# Side-chain replacements in a minibinder for ribosomal RNA large subunit methyltransferase H

The target was ribosomal RNA large subunit methyltransferase H from Chromobacterium violaceum.

Target sequence: MKITILAVGTKMPRWVDEAYTDYAKRFGRDITLELKEIKPEKRGGGVTAEKGIAAEHERLIAAIPPRARLVVMDERGKNWTSVKLAEGLKEWMAGGGDVVFVIGGADGLSAELKQRADVLLQLSAMTLPHGMVRVMLAEQIYRAYSILNNHPYHRE

Starting binder sequence: HHHERSVRNMPKEDKKLARLTMRVFMGYIREAKEAGDDKQAKQLKKFLKKKLRDDVISKEEEYNMFVNLINNNGSDEDVDALFDYL

A model of the two together, with the target as the first chain:
């Protein structure tokens, strides 16, 4: 199964990329975790939040594989525990389809994308820095994966 | 004697991940402080303390060490020193 994180935002600090990459390496042969960065729309110069969100929405939609399960990250989404996310991951693996997690840019995501989501999830009720959200999501997916396995990477 | 959730008892590779993740969170806290956004810095500290308690650390002694690190805007070196001690 392939899990893709679609994240609006580029040019993250090196320590964000380092932490993300270290989580992504640790999945077994049954899961591939990858990150696809979506170019954010610059604000200002006549570009409103609504126009920026619309442009980013088009880029996101174009990047979502057909029939992928769509998980949208939103501060008003469901607040799943690590155990609940592990149960979700188990169900998705049994279903055999790919999964896409979407992280919006500075102004969030379109209402249309949120309505299309199979699951709307929060990491926090508060707004977090964008690079922090990526690393947290990678950590939560890895933790859920670790719960499902007898920790195949805990050999020491 | 069995221990609950503890950084000291983490497998070596998990401890490495926790350290890298802590550096990221502390990096954003310091960035908010440097930008003069004290409200954001305070909110990020509160979030991180809750996440550590809920998901990572139940052992009170260790939790208090991380709370001190967070409250003092710990540098990468301070993060490393705490993980090296544990």
């Amino acid at each position: 199964m392939k899990i893709t994180i679609l994240a609006v935002g580029t040019k993250m600090p090196r320590w964000v990329d380092e932490a993300y990459t270290d989580y992504a390496k640790r999945f077994g042969r049954d899961i591939t975790l990858e990150l696809k960065e979506i170019k954010p729309e610059k604000r200002g110069g006549g570009v409103t939040a609504e126009k920026g969100i619309a442009a980013e929405h088009e880029r996101l939609i174009a990047a979502i594989p057909p029939r992928a399960r769509l998980v949208v990250m939103d501060e008003r989404g469901k607040n799943w525990t690590s155990v609940k996310l592990a149960e979700g991951l188990k169900e998705w693996m049994a279903g055999g389809g790919d999964v896409v997690f979407v992280i919006g840019g500075a102004d969030g995501l379109s209402a249309e994308l949120k309505q299309r989501a199979d699951v709307l999830l929060q990491l926090s009720a508060m707004t977090l820095p964008h690079g922090m959200v990526r690393v947290m999501l990678a950590e939560q997916i890895y933790r859920a994966y670790s719960i499902l396995n007898n920790h195949p990477y805990h050999r020491e | 004697h069995h221990h609950e959730r503890s950084v000291r008892n983490m497998p070596k590779e998990d401890k490495k991940l926790a350290r890298l993740t802590m550096r990221v969170f502390m990096g954003y806290i310091r960035e908010a402080k440097e930008a003069g956004d004290d409200k954001q810095a305070k909110q990020l500290k509160k979030f991180l303390k809750k996440k550590l308690r809920d998901d990572v650390i139940s052992k009170e002694e260790e939790y208090n060490m991380f709370v001190n690190l967070i409250n003092n805007n710990g540098s990468d070196e301070d993060v490393d020193a705490l993980f090296d001690y544990l």

All structures and binding outcomes here were predicted by computation, and none was measured.

## Round 1: Phe47 to Met and Lys51 to Glu

These replacements gave far weaker predicted binding than the parent sequence, the starting design. In the binder's second helix, Phe47 had rested against the target's Met126, Leu128, Met132 and Met136, while Lys51 formed a salt bridge with its Glu139. The variant had no reliable docking position. Losing the ring may have loosened the hydrophobic packing, and the charge reversal probably turned attraction into repulsion.

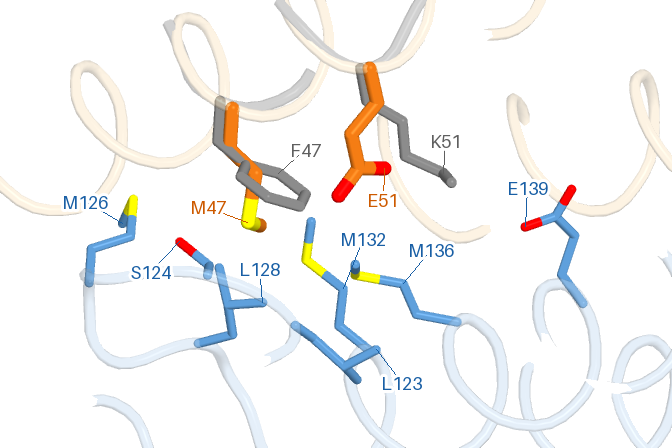
Phe47 to Met and Lys51 to Glu, laid onto the parent's pose near the target's Met132 and Glu139, with old side chains gray, new ones orange and target residues blue. Only one of the repeated predictions is pictured each time, with dashes for its possible hydrogen bonds; the text goes by what most predictions agree on, which may be fewer bonds.

## Round 2: Lys16 to Leu, Leu17 to Val and Asp55 to Asn

Predicted affinity fell sharply. In the binder's first helix, Lys16 had sat near the target's like-charged Arg26, and Leu17 had contacted its Asp22, Tyr23, Arg26 and Tyr142. Binder Asp55, in the second helix, had grazed target Arg143. Removing a repulsion might have seemed helpful, but the variant could not be placed confidently, and no single replacement could be blamed.

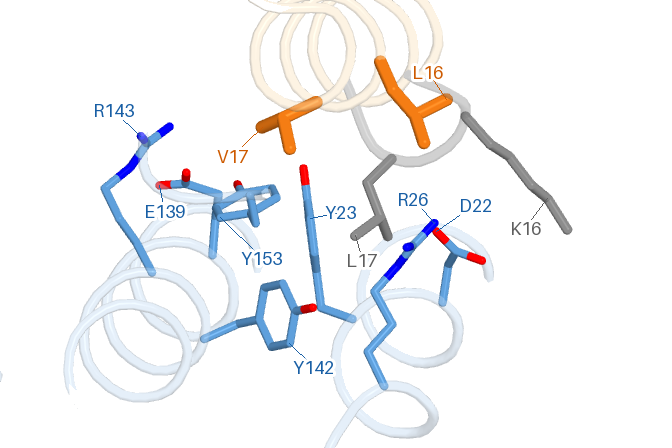
Leu17 to Val and Lys16 to Leu, with the target's Asp22, Tyr23 and Arg26.

## Round 3: Glu13 to Ser, Thr21 to Glu and Gly27 to Val

This set was predicted to make a much poorer binder. Along the first helix, Glu13 had formed a salt bridge with the target's Arg26, Thr21 had hydrogen-bonded to its Tyr23, and Gly27 had brushed its Trp15. No dependable complex emerged. Serine could not keep the salt bridge, and the new glutamate may have been repelled by the target's Glu139.

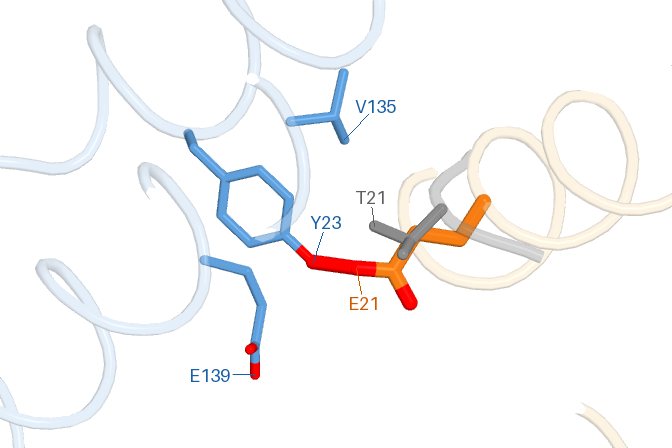
Thr21 to Glu, with the target's Tyr23, Val135 and Glu139.

## Round 4: Leu17 to Tyr and Thr21 to Tyr

The modelled variant bound far worse than the parent sequence. Both original side chains, one helical turn apart, had touched the target's Tyr23. At least one of the new rings may have crowded that surface, although the binding arrangement was too uncertain to show which.

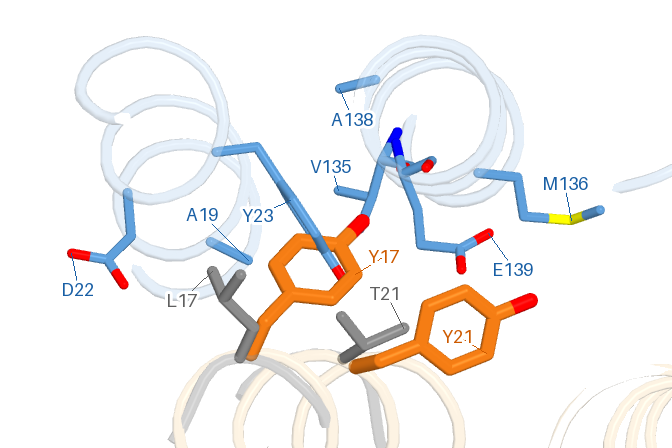
Leu17 to Tyr and Thr21 to Tyr, laid onto the parent's pose beside the target's Asp22, Tyr23 and Glu139.

## Round 5: Asp14 to His and Leu17 to Trp

The calculation showed a large loss in affinity. Binder Asp14 had made no consistent contact, whereas Leu17 had lain between the target's Tyr23, Arg26 and their neighbors. Tryptophan was plausibly too bulky there, but no trustworthy complex was available to confirm it.

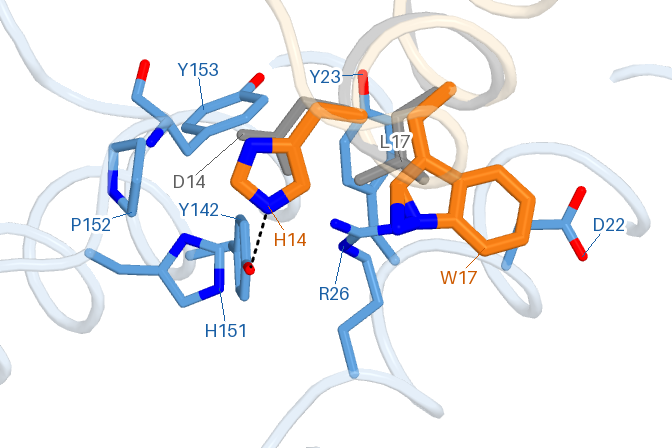
Leu17 to Trp and Asp14 to His, with the target's Tyr23, Arg26 and Tyr142.

## Round 6: Tyr28 to Phe and Asp55 to Asn

Computed binding was weaker. Binder Phe28 kept the ring's contacts with the target's Trp15, Val16, Pro129, Gly131 and Met132, but lacked the hydroxyl that had hydrogen-bonded to the Gly131 backbone. Asn55 only skimmed the target's Gln140 and Arg143, and binder Val24 lost touch with target Val16. The missing hydroxyl was a reasonable suspect, though neutralizing Asp55 beside an arginine could also have mattered.

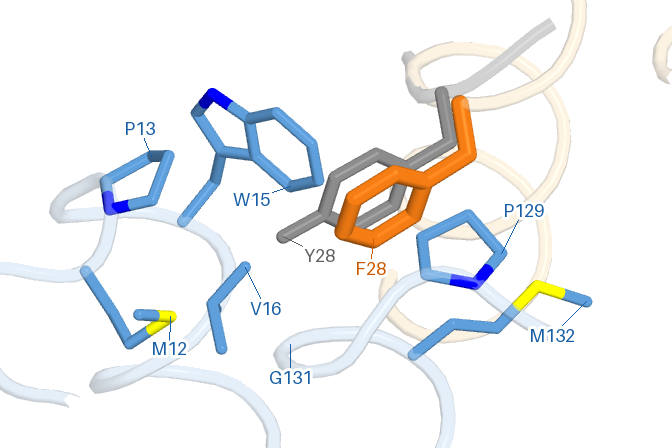
Tyr28 to Phe, with the target's Trp15, Pro129, Gly131 and Met132.

## Round 7: Leu17 to Asp and Gln43 to Leu

Predicted affinity dropped steeply, and the binder found no convincing position. Aspartate put a negative charge where leucine had packed beside the target's Asp22, probably an unfavorable exchange despite the nearby Arg26. Binder Gln43, in the second helix, had leaned on target Met126, and the effect of leucine there remained unknown.

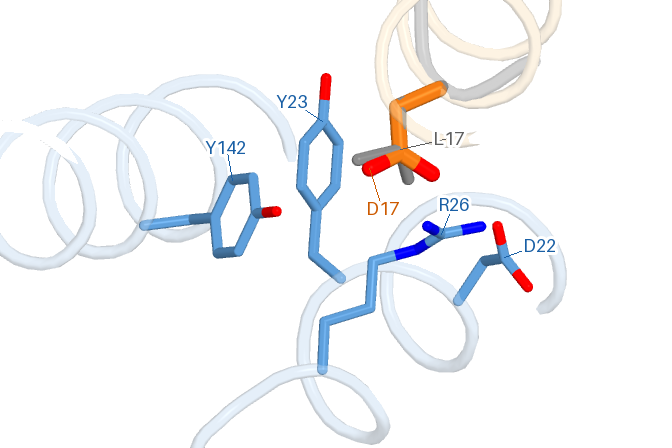
Leu17 to Asp, laid onto the parent's pose among the target's Asp22, Tyr23, Arg26 and Tyr142.

## Round 8: Glu13 to Gln and Phe47 to Ile

The pair was expected to leave the binder far poorer, with no well-defined complex. Glutamine removed the charge that had paired with the target's Arg26. Isoleucine stayed hydrophobic but, being shorter and branched, may not have spanned the target's methionine-rich patch as Phe47 had.

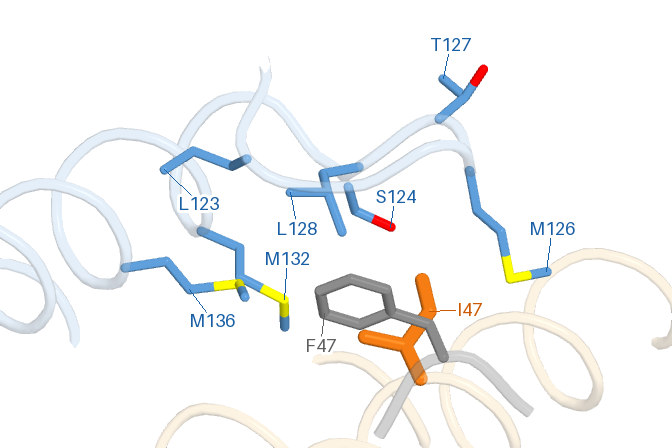
Phe47 to Ile, with the target's Met126, Leu128, Met132 and Met136.

## Round 9: Glu13 to Val, Phe25 to Met and Lys51 to Val

This variant was predicted to bind much worse. The valines removed the side chains that had formed salt bridges with the target's Arg26 and Glu139, a plausible cause. Binder Phe25, in the first helix, had contacted target Met132 and Met136. Without a credible docked structure, the fit of its replacement could not be judged.

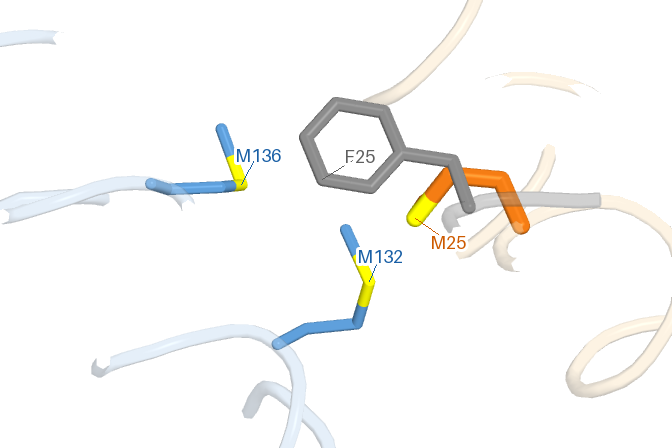
Phe25 to Met, with the target's Met132 and Met136.

## Round 10: Asp14 to Gly, Tyr28 to Leu and Phe47 to Val

Modelling indicated a large loss in affinity and gave no settled arrangement. The binder gave up the aromatic rings that had flanked the target's Met132, along with the hydrogen bond from Tyr28. Smaller side chains probably left that surface poorly covered, and glycine may also have destabilized the first helix.

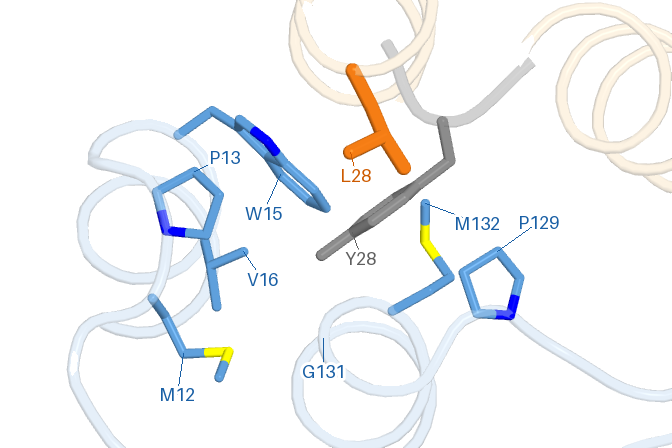
Tyr28 to Leu, with the target's Trp15, Val16, Pro129 and Met132.

## Round 11: Pro11 to Asp and Leu17 to Val

Computed binding was far tighter, and this variant became the parent sequence. Binder Val17 kept contact with the target's Asp22, Tyr23 and Arg26 but no longer reached Tyr142, which now hydrogen-bonded to binder Asp14. In the loop before the first helix, Asp11 lightly touched target His151, where proline had made no regular contact.

The smaller valine may have made room for Asp14 to approach. It had also been present in the much weaker variant of round 2, however, so the gain could be credited only to the pair.

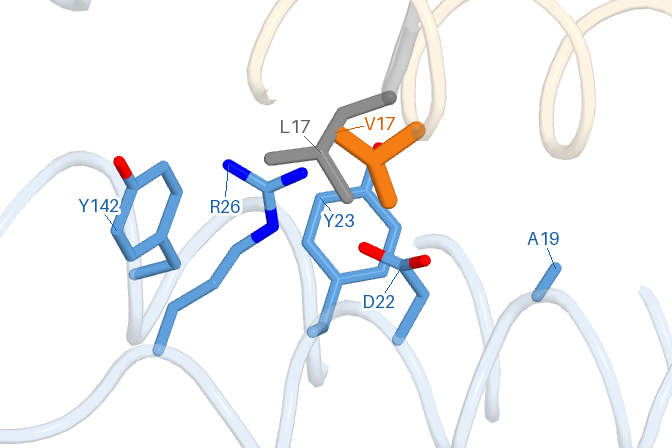
Leu17 to Val, with the target's Asp22, Tyr23, Arg26 and Tyr142.

## Round 12: Val17 to Leu, Gln40 to Lys and Lys59 to Asp

Predicted affinity went down markedly from the new parent sequence. Leucine regained contact with the target's Tyr142. In the binder's second helix, Lys40 still grazed target Pro129 but no longer Thr127, while loop position 59 made no lasting contact with either side chain. These small differences did not explain so large a drop, although it was consistent with a preference for valine at 17.

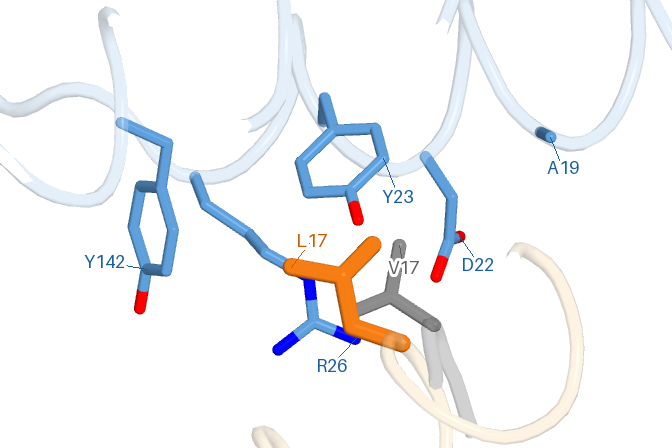
Val17 to Leu, with the target's Tyr23, Arg26 and Tyr142.

## Round 13: Val17 to Trp and Phe47 to Leu

The prediction was a much poorer binder that could not be docked with confidence. Tryptophan may have overfilled Val17's place beside the target's Tyr23. Leucine may have underfilled that of Phe47, which in this parent reached target Ser124 as well as the methionine-rich patch.

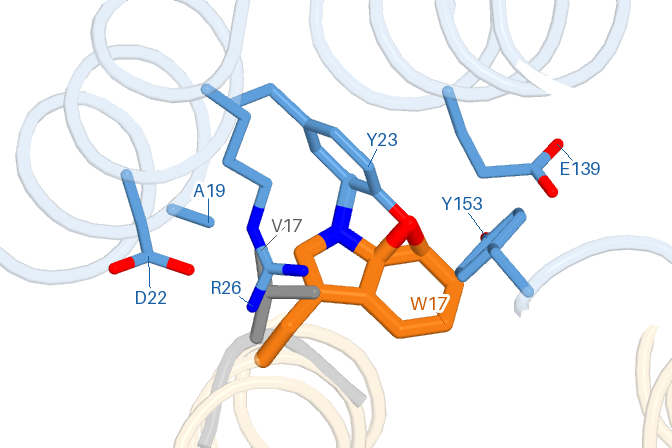
Val17 to Trp, with the target's Asp22, Tyr23 and Arg26.

## Round 14: Leu20 to Arg, Phe25 to Met and Gly27 to Lys

The modelled variant bound better, and all three first-helix replacements were carried forward. Arg20 preserved leucine's packing against the target's Glu18, Ala19 and Asp22 while adding salt bridges to both acids. Flexible Met25 retained target Met132 and Met136 and also reached Val135. Lys27 lay against target Trp15, which glycine had scarcely met.

Elsewhere, binder Asp55 gained hydrogen bonds to the target's Ser82 and Gln140 and packed against its Arg143. Binder Glu13 lost a backbone hydrogen bond to target Arg26, Lys16 a salt bridge with target Asp22, and Val24 its contact with target Val16. The gains apparently outweighed these losses, though no replacement was tested alone.

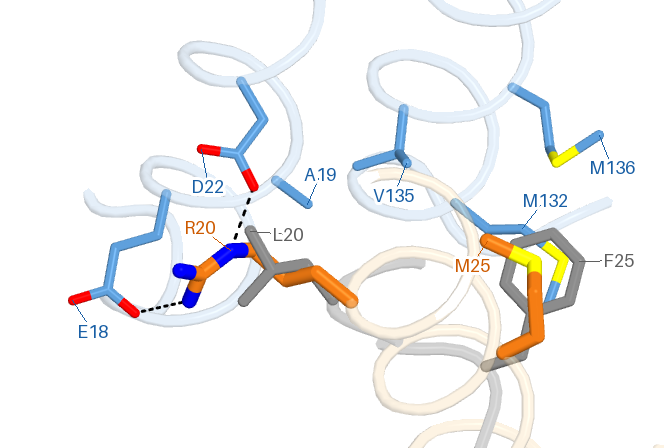
Leu20 to Arg and Phe25 to Met, with the target's Glu18, Asp22, Met132 and Val135.

## Round 15: Ala18 to Phe and Thr21 to Phe

The calculation gave a gain in affinity, and this variant became the parent sequence. Binder Phe18 reached the target's Tyr153, where alanine had made no stable contact. Phe21 traded threonine's hydrogen bond for packing against the target's Tyr23, Val135, Met136 and Glu139. Burying more nonpolar surface probably repaid that trade.

Binder His3, Arg5 and Glu31 also settled against the target's Arg155, His154 and Trp15, respectively, while binder Asp55 lost its hydrogen bond to target Gln140.

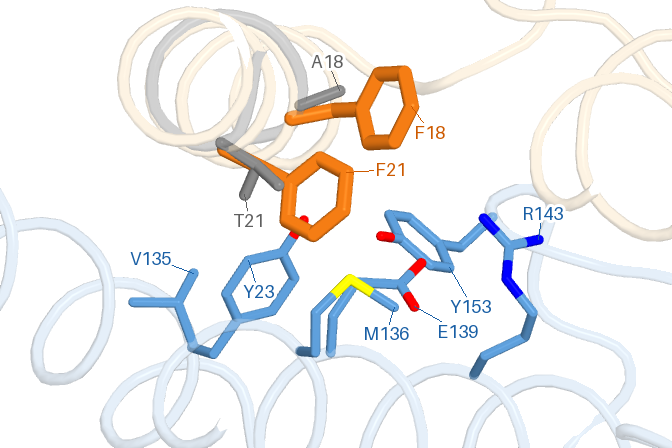
Thr21 to Phe and Ala18 to Phe, with the target's Tyr23, Val135, Met136 and Tyr153.

## Round 16: Phe21 to Tyr, Glu31 to Gln and Gln43 to Asp

Computed binding was essentially unaltered, so the parent sequence was kept. Binder Tyr21 made the same contacts as phenylalanine, and Gln31 stayed against the target's Trp15. Asp43 sat closer to target Met126, while binder Leu44 gained that methionine and lost target Pro129. Tyrosine's apparent fit at 21 suggested that round 4 had suffered from Tyr17 or from the different surrounding sequence.

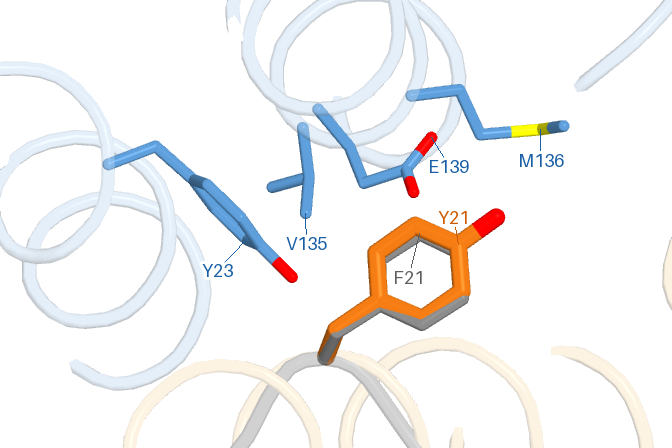
Phe21 to Tyr, with the target's Tyr23, Val135, Met136 and Glu139.

## Round 17: His3 to Tyr and Leu44 to Ile

Predicted affinity stayed about level, and neither replacement was retained. In the binder's opening loop, Tyr3 rested on the target's Arg155 as histidine had, and Ile44 kept leucine's contacts with target Pro129 and Met132. Binder Tyr28 gained a hydrogen bond to the target's Met132 backbone, while Phe47 and Lys51 lost contact with target Met126 and Met136, respectively. These shifts may have roughly cancelled.

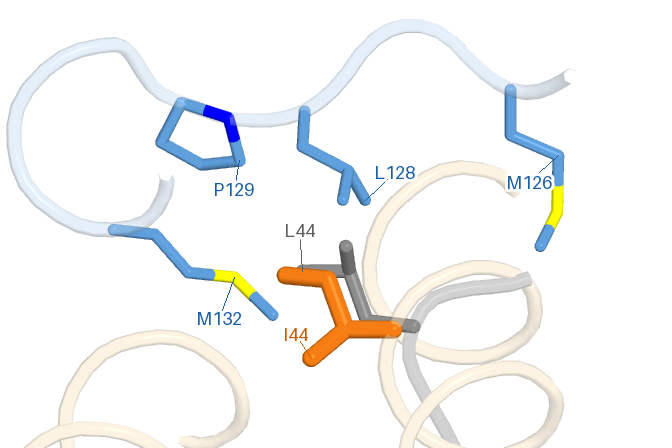
Leu44 to Ile, with the target's Leu128, Pro129 and Met132.

## Round 18: Glu13 to Met and Arg20 to Thr

The variant was predicted to leave binding about unchanged, and the parent sequence stood. Binder position 13 now made only glancing contact with the target's Arg26, whichever side chain it held. Thr20 gave up arginine's salt bridges but touched target Ala19 and hydrogen-bonded to Asp22. Those salt bridges therefore seemed dispensable here, a caution against crediting them alone for round 14.

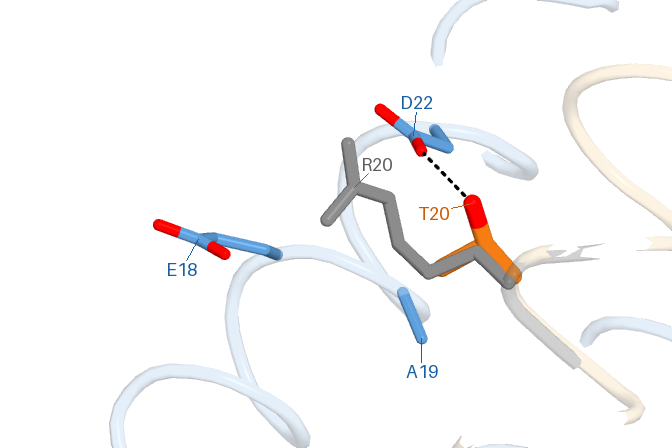
Arg20 to Thr, with the target's Glu18, Ala19 and Asp22.

## The best design and what the target favored

The best design came from round 15, with a confidently modelled interface and far stronger predicted binding than the start. It carried Pro11 to Asp, Leu17 to Val, Ala18 to Phe, Leu20 to Arg, Thr21 to Phe, Phe25 to Met and Gly27 to Lys.

Final binder sequence: HHHERSVRNMDKEDKKVFRRFMRVMMKYIREAKEAGDDKQAKQLKKFLKKKLRDDVISKEEEYNMFVNLINNNGSDEDVDALFDYL

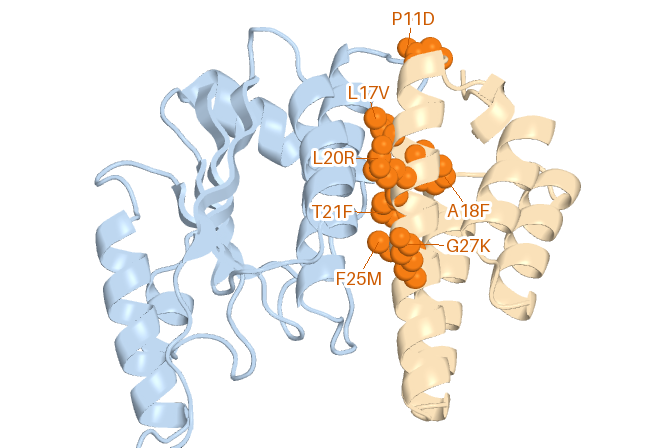
The final complex, with the target pale blue, the binder pale orange and side chains that differ from the start as orange spheres.

The predictions favored broad hydrophobic coverage of the target's Met132, Val135, Met136 and their neighbors. The binder supplied this with Phe or Tyr at 21, Val24, Met25, Tyr28, Leu or Ile at 44, and Phe47. Alongside these, they favored a compact valine at 17 near the target's Tyr23 and a phenylalanine at 18 against its Tyr153.

Around that core, the models favored complementary polar groups. Binder Asp11 and Asp14 ultimately paired with the target's Arg26, Lys51 paired with its Glu139, and Asp55 hydrogen-bonded to its Ser82. Binder Lys27 and Glu31 covered target Trp15, and position 20 accepted either arginine or threonine beside target Asp22.

The predictions argued against aromatic or acidic side chains at binder position 17, losing the ring at 47, replacing Tyr28, and removing the positive charge at 51. Because every round combined replacements, these preferences remained inferences about individual positions.